# Recognizing the helices and loops of an anticodon-binding domain

A surface that mixes hydrocarbon with charged and polar groups poses a double problem: a binder must displace water from the greasy parts while leaving the polar parts with partners. Here that surface belonged to an aminoacyl-tRNA synthetase class I anticodon-binding domain-containing protein from Alphaproteobacteria, and the binder was an 82-residue miniprotein. All structures and binding effects described here were computed, not observed.

Target sequence: MNGLKERAKSVISLADSSTFLFAARPLVLDDKAQKLLTDEAKGILTRLAERLEQLDNWNLEVVEAVVRAAADSEAVKLGKIAQPLRAALTGTTVSPGIFDVLDVLGREQSIGRIRDAAAA

Starting binder: SESPEEARDRRLFPGLSRRQIRVFLRQVAKIAAVLAEGRDEDGRYERILAELRRELGPDNPYYRGLAAFMREAMLAILRAAQ

Co-folded model of the target and the binder:
């Protein structure tokens, strides 16, 4: 199956923007994404994962609300959470909208990737 | 006015509306699950491609590229099951 992931990268250039969906945990982060995972960011991500784990329903509107509530609780702008969150979920600093990423990855993969990044 | 996130989505997926981007990502996530499981149950692969075709159109390059990729992936799954 690893050869199929490599072929996904070569199908069309825009398939590259969705290849994170095929990645196995733990993700390999590029250099820019790794730099976003400061000790502060890891703390924020750990607390976000705890909030996300408490959700009964996983959908776009609910995950967006939780992330925004987390930013308020941390007293930071949304971007301060969104940047390390994108790094955690995709391994890159450029991706589809982060709430769409959370939604399509689903609960298990999203929380797992967030916790992996925070523990590293 | 368009948000920075909307501008990024448009740049990453030229030719798709925001609705189509969500459909595309959701179907790709389902394909990733099929590949991770190593099997296709109850025609799930065909339903995924049918949804993509319906929402994007049969001539859409995102649909055509993913359909070609997925056909190769399904053949690999069938060979591994031998």
């Amino acid at each position: 199956m690893n050869g199929l992931k490599e072929r996904a990268k070569s199908v069309i250039s825009l398939a590259d923007s969705s290849t994170f969906l095929f990645a196995a945990r733990p993700l390999v982060l590029d250099d820019k994404a790794q730099k976003l995972l400061t000790d502060e960011a890891k703390g924020i991500l750990t607390r976000l994962a705890e909030r996300l784990e408490q959700l009964d329903n996983w959908n776009l509107e609910v995950v967006e609300a939780v992330v925004r509530a987390a930013a308020d609780s941390e007293a930071v702008k949304l971007g301060k959470i969104a940047q390390p969150l994108r790094a955690a979920l995709t391994g890159t600093t450029v991706s589809p909208g982060i709430f769409d990423v959370l939604d399509v990855l689903g609960r298990e993969q999203s929380i797992g990737r967030i916790r992996d990044a925070a523990a590293a | 006015s368009e948000s920075p996130e909307e501008a990024r989505d448009r740049r990453l997926f030229p030719g798709l509306s925001r609705r189509q981007i969500r459909v595309f990502l959701r179907q790709v996530a389902k394909i990733a699950a099929v590949l991770a499981e190593g099997r296709d149950e109850d025609g799930r692969y065909e339903r995924i491609l049918a949804e993509l075709r319906r929402e994007l159109g049969p001539d859409n390059p995102y649909y055509r590229g993913l359909a070609a990729f997925m056909r190769e992936a399904m053949l690999a799954i069938l060979r591994a099951a031998q």

Each candidate was made by changing the template, meaning the best binder so far, and was then compared with it.

## Helix 2 and helix 1 of the binder

The first candidate was Val28→Ile/Ala32→Asn, in helix 2. Both original residues lay against target Phe22, and Val28 also met target Leu21. Versus the template, the pair was predicted to bind far worse. No reliable bound arrangement emerged. Extra bulk or a polar amide may have suited this nonpolar patch poorly, but the two effects could not be separated.

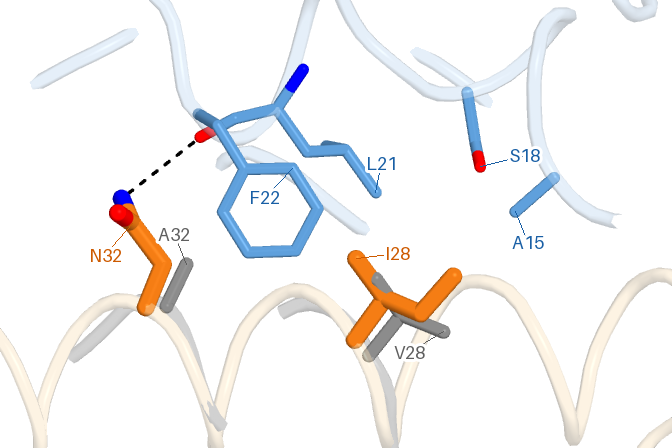
Val28→Ile/Ala32→Asn near target Leu21 and Phe22, with old side chains in gray, new ones in orange and target residues in blue. Only one of the repeated predictions is pictured each time, with dashes for its possible hydrogen bonds; only those that persist from model to model count as bonds in the text.

Arg8→Asn replaced a helix 1 residue whose positive charge sat near target Arg86. Taken on its own, the change appeared to favor binding in the model, and it entered the template. Asn8 hydrogen-bonded to the backbone of target Ser95, while a salt bridge from binder Glu72 to target Arg7 disappeared. Relief of charge repulsion was a plausible cause, perhaps aided by the new bond.

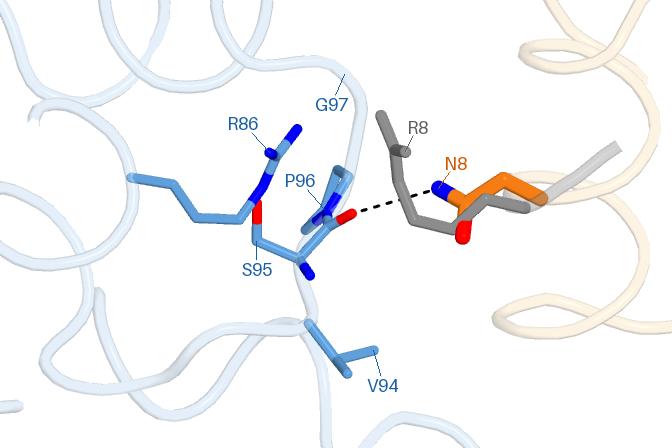
Arg8→Asn near target Arg86 and the loop from Val94 to Gly97.

## Around target Phe22 and Asp100

Leu66→Trp enlarged a helix 4 residue that only grazed target Ile12. The candidate was predicted to be a looser binder than the template. The indole reached target Ala15 and Phe22, but binder Leu35 lost target Leu4 and binder Pro61 lost target Leu14. The large ring probably made its contacts at its neighbors' expense.

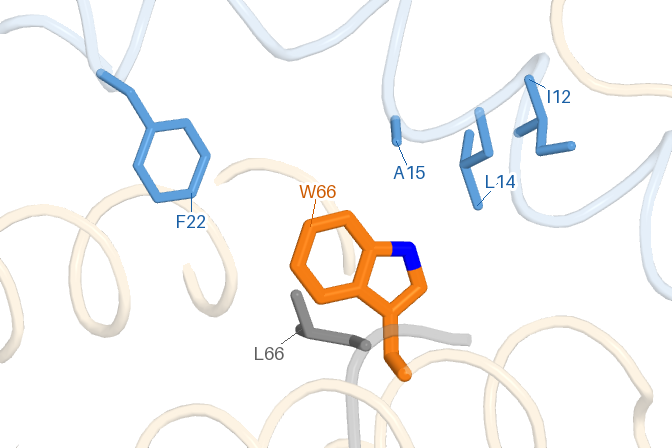
Leu66→Trp among target Ile12, Leu14, Ala15 and Phe22.

Arg22→Asp reversed the charge of a helix 2 residue that formed a salt bridge with target Asp100. Predicted binding was greatly weakened relative to the template. The complex could not be modelled with confidence, plausibly because an attraction had become a repulsion between carboxylates.

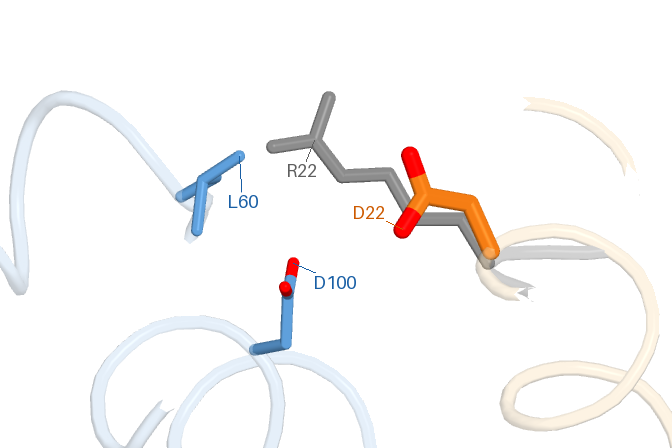
Arg22→Asp laid onto the earlier design's pose, beside target Leu60 and Asp100.

Leu35→Asp altered a helix 2 residue resting against target Leu4 and Phe22. With Asp35 in place, the binder was predicted to fall far short of the template. The aspartate scarcely reached Leu4, and binder Pro61 and Phe69 lost target Leu14 and Phe22, respectively. A carboxylate is costly to strip of water and was probably a poor partner for these nonpolar groups.

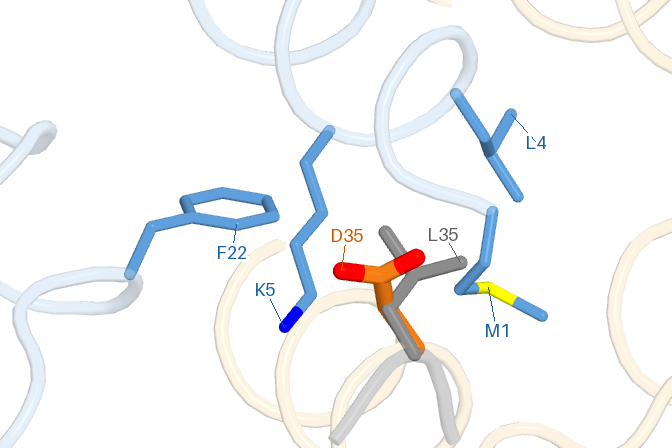
Leu35→Asp near target Leu4 and Phe22.

Phe69→Val shortened a helix 4 side chain that spanned target Arg7, Ala8, Val11, Ile12 and Phe22. Versus the template, it was expected to bind worse. Valine retained only Ala8 and Val11. The Glu72 salt bridge returned and binder Ala76 met target Leu4, but these apparently could not make up for the ring's broad coverage.

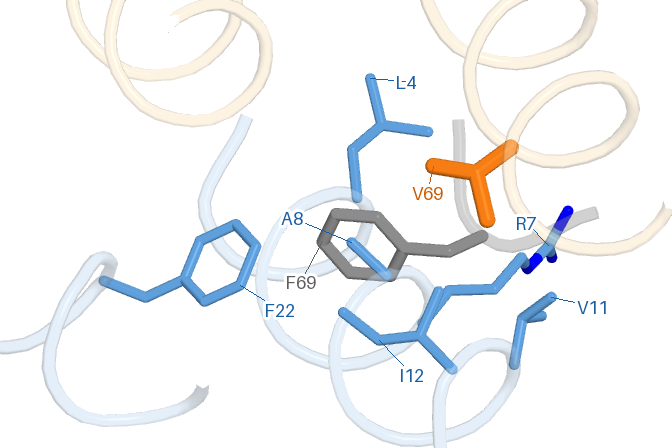
Phe69→Val beside target Arg7, Ala8, Val11, Ile12 and Phe22.

Arg22→Asn/Ala73→Asp changed both the partner of target Asp100 and a helix 4 alanine that brushed target Arg7. Taken together, the changes appeared to disfavor binding in the model. Asn22 hydrogen-bonded to target Asp100 and Asp103, binder Arg18 took up a salt bridge with Asp100, and Asp73 found no lasting partner. Binder Leu12, Ala29 and Leu35 each lost a nonpolar contact. Those losses may have outweighed the polar gains, though neither change could be blamed alone.

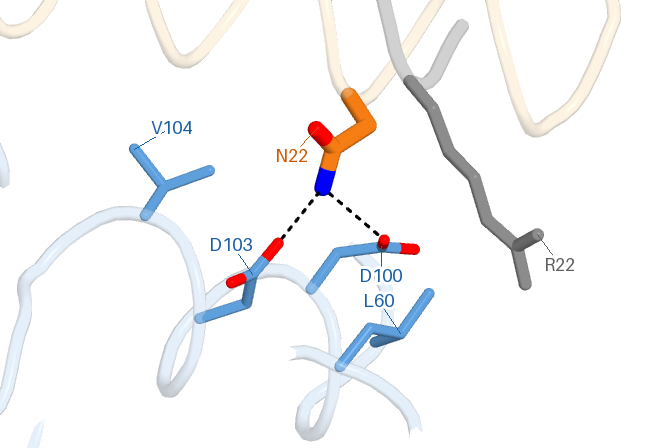
The Arg22→Asn change near target Leu60, Asp100, Asp103 and Val104.

Ala73→Tyr put an aromatic ring at that same position on the fringe of target Arg7. The candidate was predicted to be about on par with the template and was not retained. Tyr73 lay against target Leu4, but binder Leu35 lost that contact and binder Phe69 lost target Arg7 and Phe22. Packing seemed to have been redistributed with no net benefit.

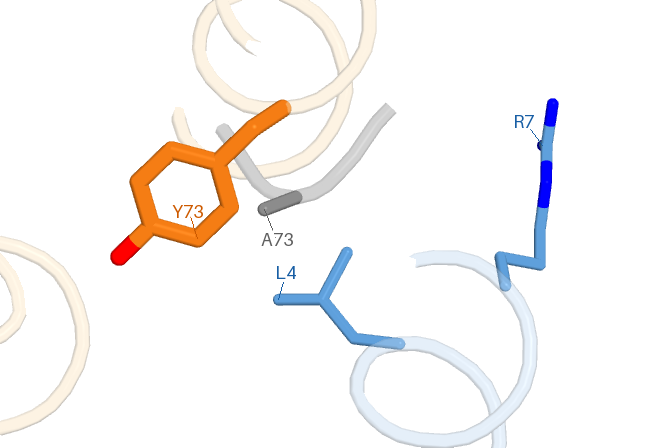
Ala73→Tyr near target Leu4 and Arg7.

## The target's loops and the face around Val11

Leu12→Gln changed a helix 1 residue nestled among target Ser17, Val94, Ser95 and Pro96. Computed binding was greatly weakened relative to the template. Gln12 hydrogen-bonded to Ser17 and the Ser95 backbone, but no longer covered Val94 or Pro96, and binder Phe13 lost Ser17. Bonds that water could equally supply were probably poor compensation for the lost nonpolar contact.

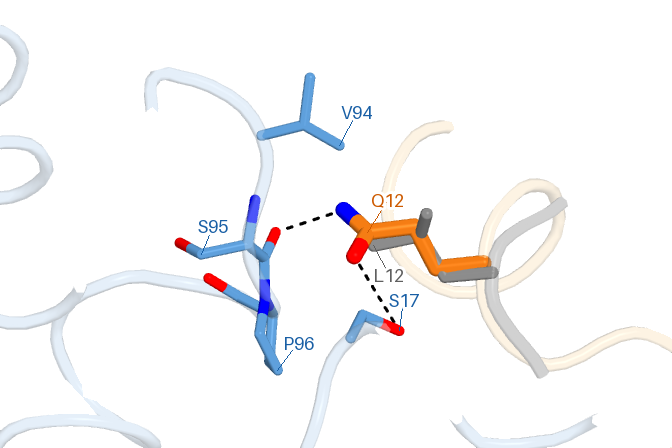
Leu12→Gln among target Ser17, Val94, Ser95 and Pro96.

Phe69→Leu returned to the ring that stretched from target Arg7 to Phe22. With Leu69 in place, the binder was predicted to underperform the template. Leucine held only target Ala8, although the Glu72 salt bridge again reappeared. Together with the valine result, this suggested that the position needed the size or flat shape of the ring as well as its hydrophobicity.

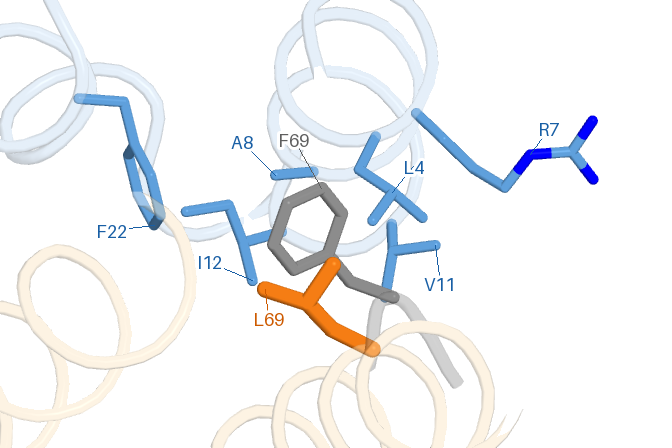
Phe69→Leu beside target Arg7, Ala8, Val11, Ile12 and Phe22.

Ala68→Lys added a positive charge at a helix 4 position in marginal contact with target Val11. Versus the template, it was predicted to bind about equally well. The lysine made no persistent contact with the target and presumably remained in water.

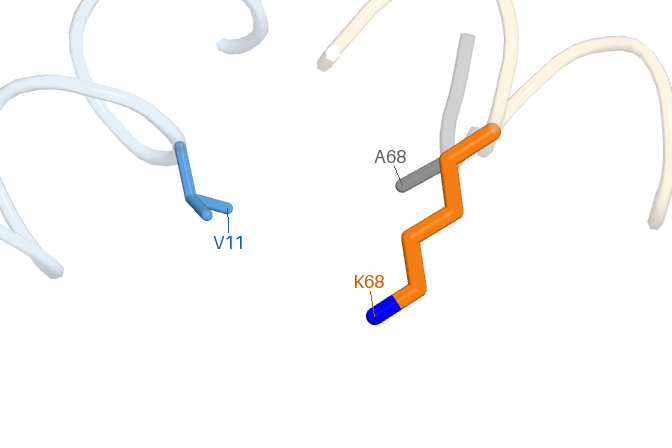
Ala68→Lys near target Val11.

Ala68→Glu placed the opposite charge at the same spot beside target Val11. Taken on its own, it appeared roughly neutral for modelled binding. Glu68 also lacked a steady partner, though the Glu72 salt bridge formed. Tolerance of both charges suggested a position outside the working interface, and the template kept its alanine.

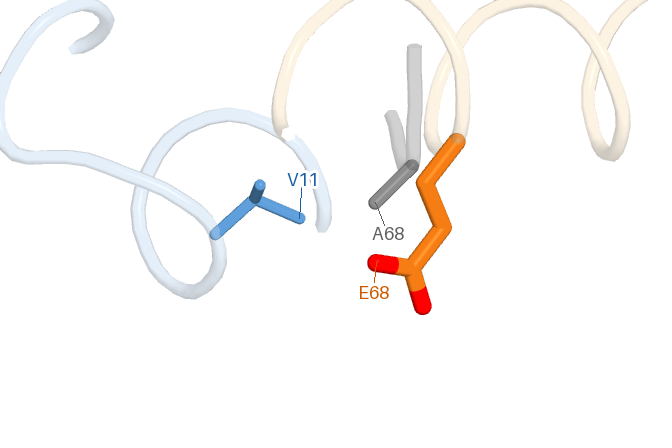
Ala68→Glu near target Val11.

Leu25→Gln altered a helix 2 residue that bridged target Ser18 and Pro96. The candidate was predicted to be a far looser binder than the template. It had no dependable docking position. As at position 12, an amide was probably a poor substitute for hydrocarbon against the proline ring.

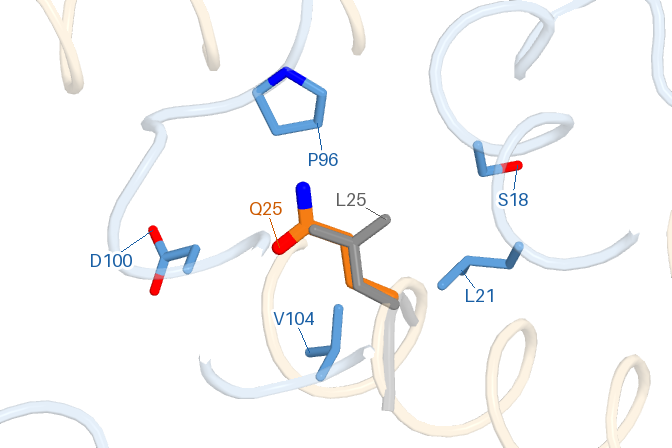
Leu25→Gln laid onto the earlier design's pose, near target Ser18, Leu21, Pro96 and Val104.

## The flanks of the interface

Ala73→Gln/Ala76→Arg lengthened two helix 4 residues that only skimmed target Arg7. Predicted binding improved relative to the template, and both changes were carried forward. Gln73 hydrogen-bonded to Arg7, while Arg76 lay against it despite their like charges. Arginines can stack, and the longer side chains may have engaged Arg7 more fully, but neither was tested alone.

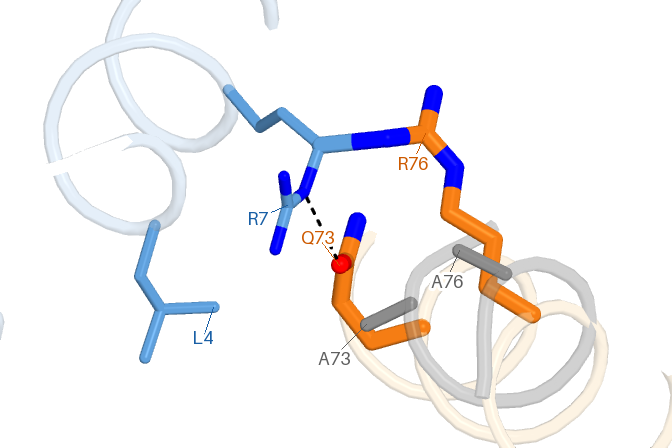
Ala73→Gln/Ala76→Arg near target Leu4 and Arg7.

Asp9→Ser changed a helix 1 residue that hydrogen-bonded to the backbone of target Gly97 and sat near target Asp100. With Ser9 in place, the binder was predicted to outperform the template, and it became the new one. Serine kept the Gly97 bond and binder Glu5 gained contact with target Ile98, although Asn8 lost its bond to target Ser95. The likely benefit was removing repulsion from Asp100 while preserving the Gly97 bond.

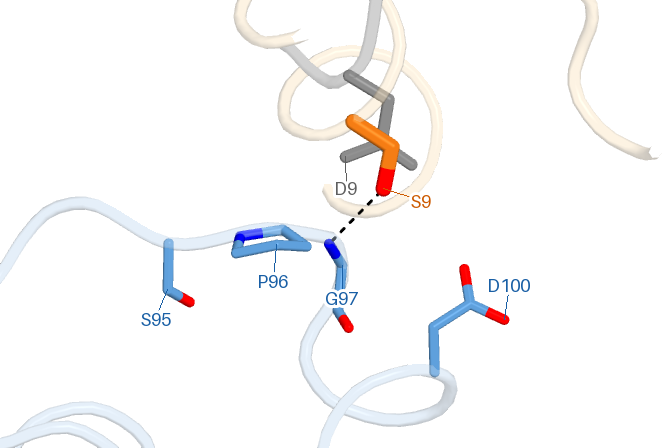
Asp9→Ser beside target Ser95, Pro96, Gly97 and Asp100.

Ile31→Met changed a helix 2 residue at the edge of target Phe22. Versus the template, it was expected to bind about equally well, and it was not adopted. Met31 settled against Phe22, and binder Phe69 and Gln73 both reached target Leu4. The contacts did not explain why these additions brought no clear gain.

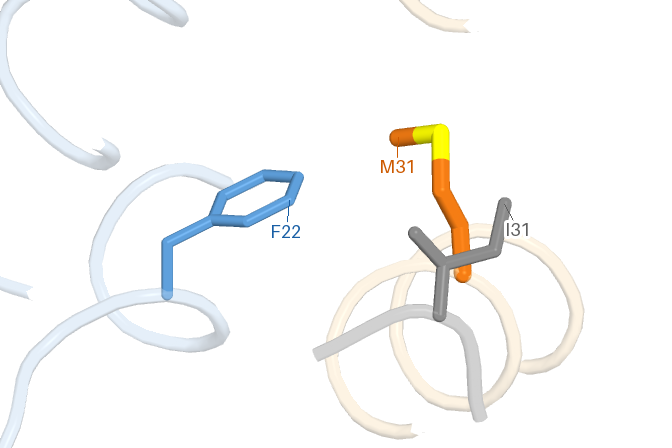
Ile31→Met beside target Phe22.

## The assembled interface

The best design carried Arg8→Asn/Asp9→Ser/Ala73→Gln/Ala76→Arg. It was predicted to bind far better than the starting binder, with a confidently modelled interface.

Final binder: SESPEEANSRRLFPGLSRRQIRVFLRQVAKIAAVLAEGRDEDGRYERILAELRRELGPDNPYYRGLAAFMREQMLRILRAAQ

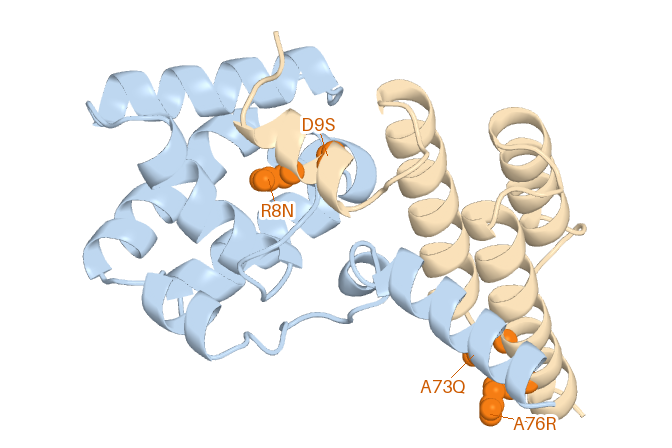
The final complex, with the target in pale blue, the binder in pale orange and side chains that differ from the start as orange spheres.

The predictions favored a nonpolar center. Binder Leu12, Phe13 and Leu25 covered the loop around target Pro96, while Val28, Ala29 and Ala32 fitted against target Leu21, Phe22 and Val104. Binder Pro61 and Tyr62 met target Leu14. Leucine was preferred to the polar replacements tried at binder positions 12, 25 and 35, and phenylalanine to smaller aliphatic residues at 69.

At the margins, the predictions favored attention to charge. Small neutral polar residues suited binder positions 8 and 9, near target Arg86 and Asp100. In the final model, binder Glu5 paired with target Arg86 and binder Arg26 with target Asp103. Arginine remained the preferred residue at 22, though it now lay against target Leu60. Gln73 and Arg76 were favored as a pair, even without persistent contacts in the final model, and position 68 tolerated either charge.

The predictions argued against polar groups in the nonpolar center, an acid at position 22, tryptophan at 66 and the Ile28/Asn32 combination. Added contacts alone were no guide to predicted affinity, particularly when they displaced existing packing.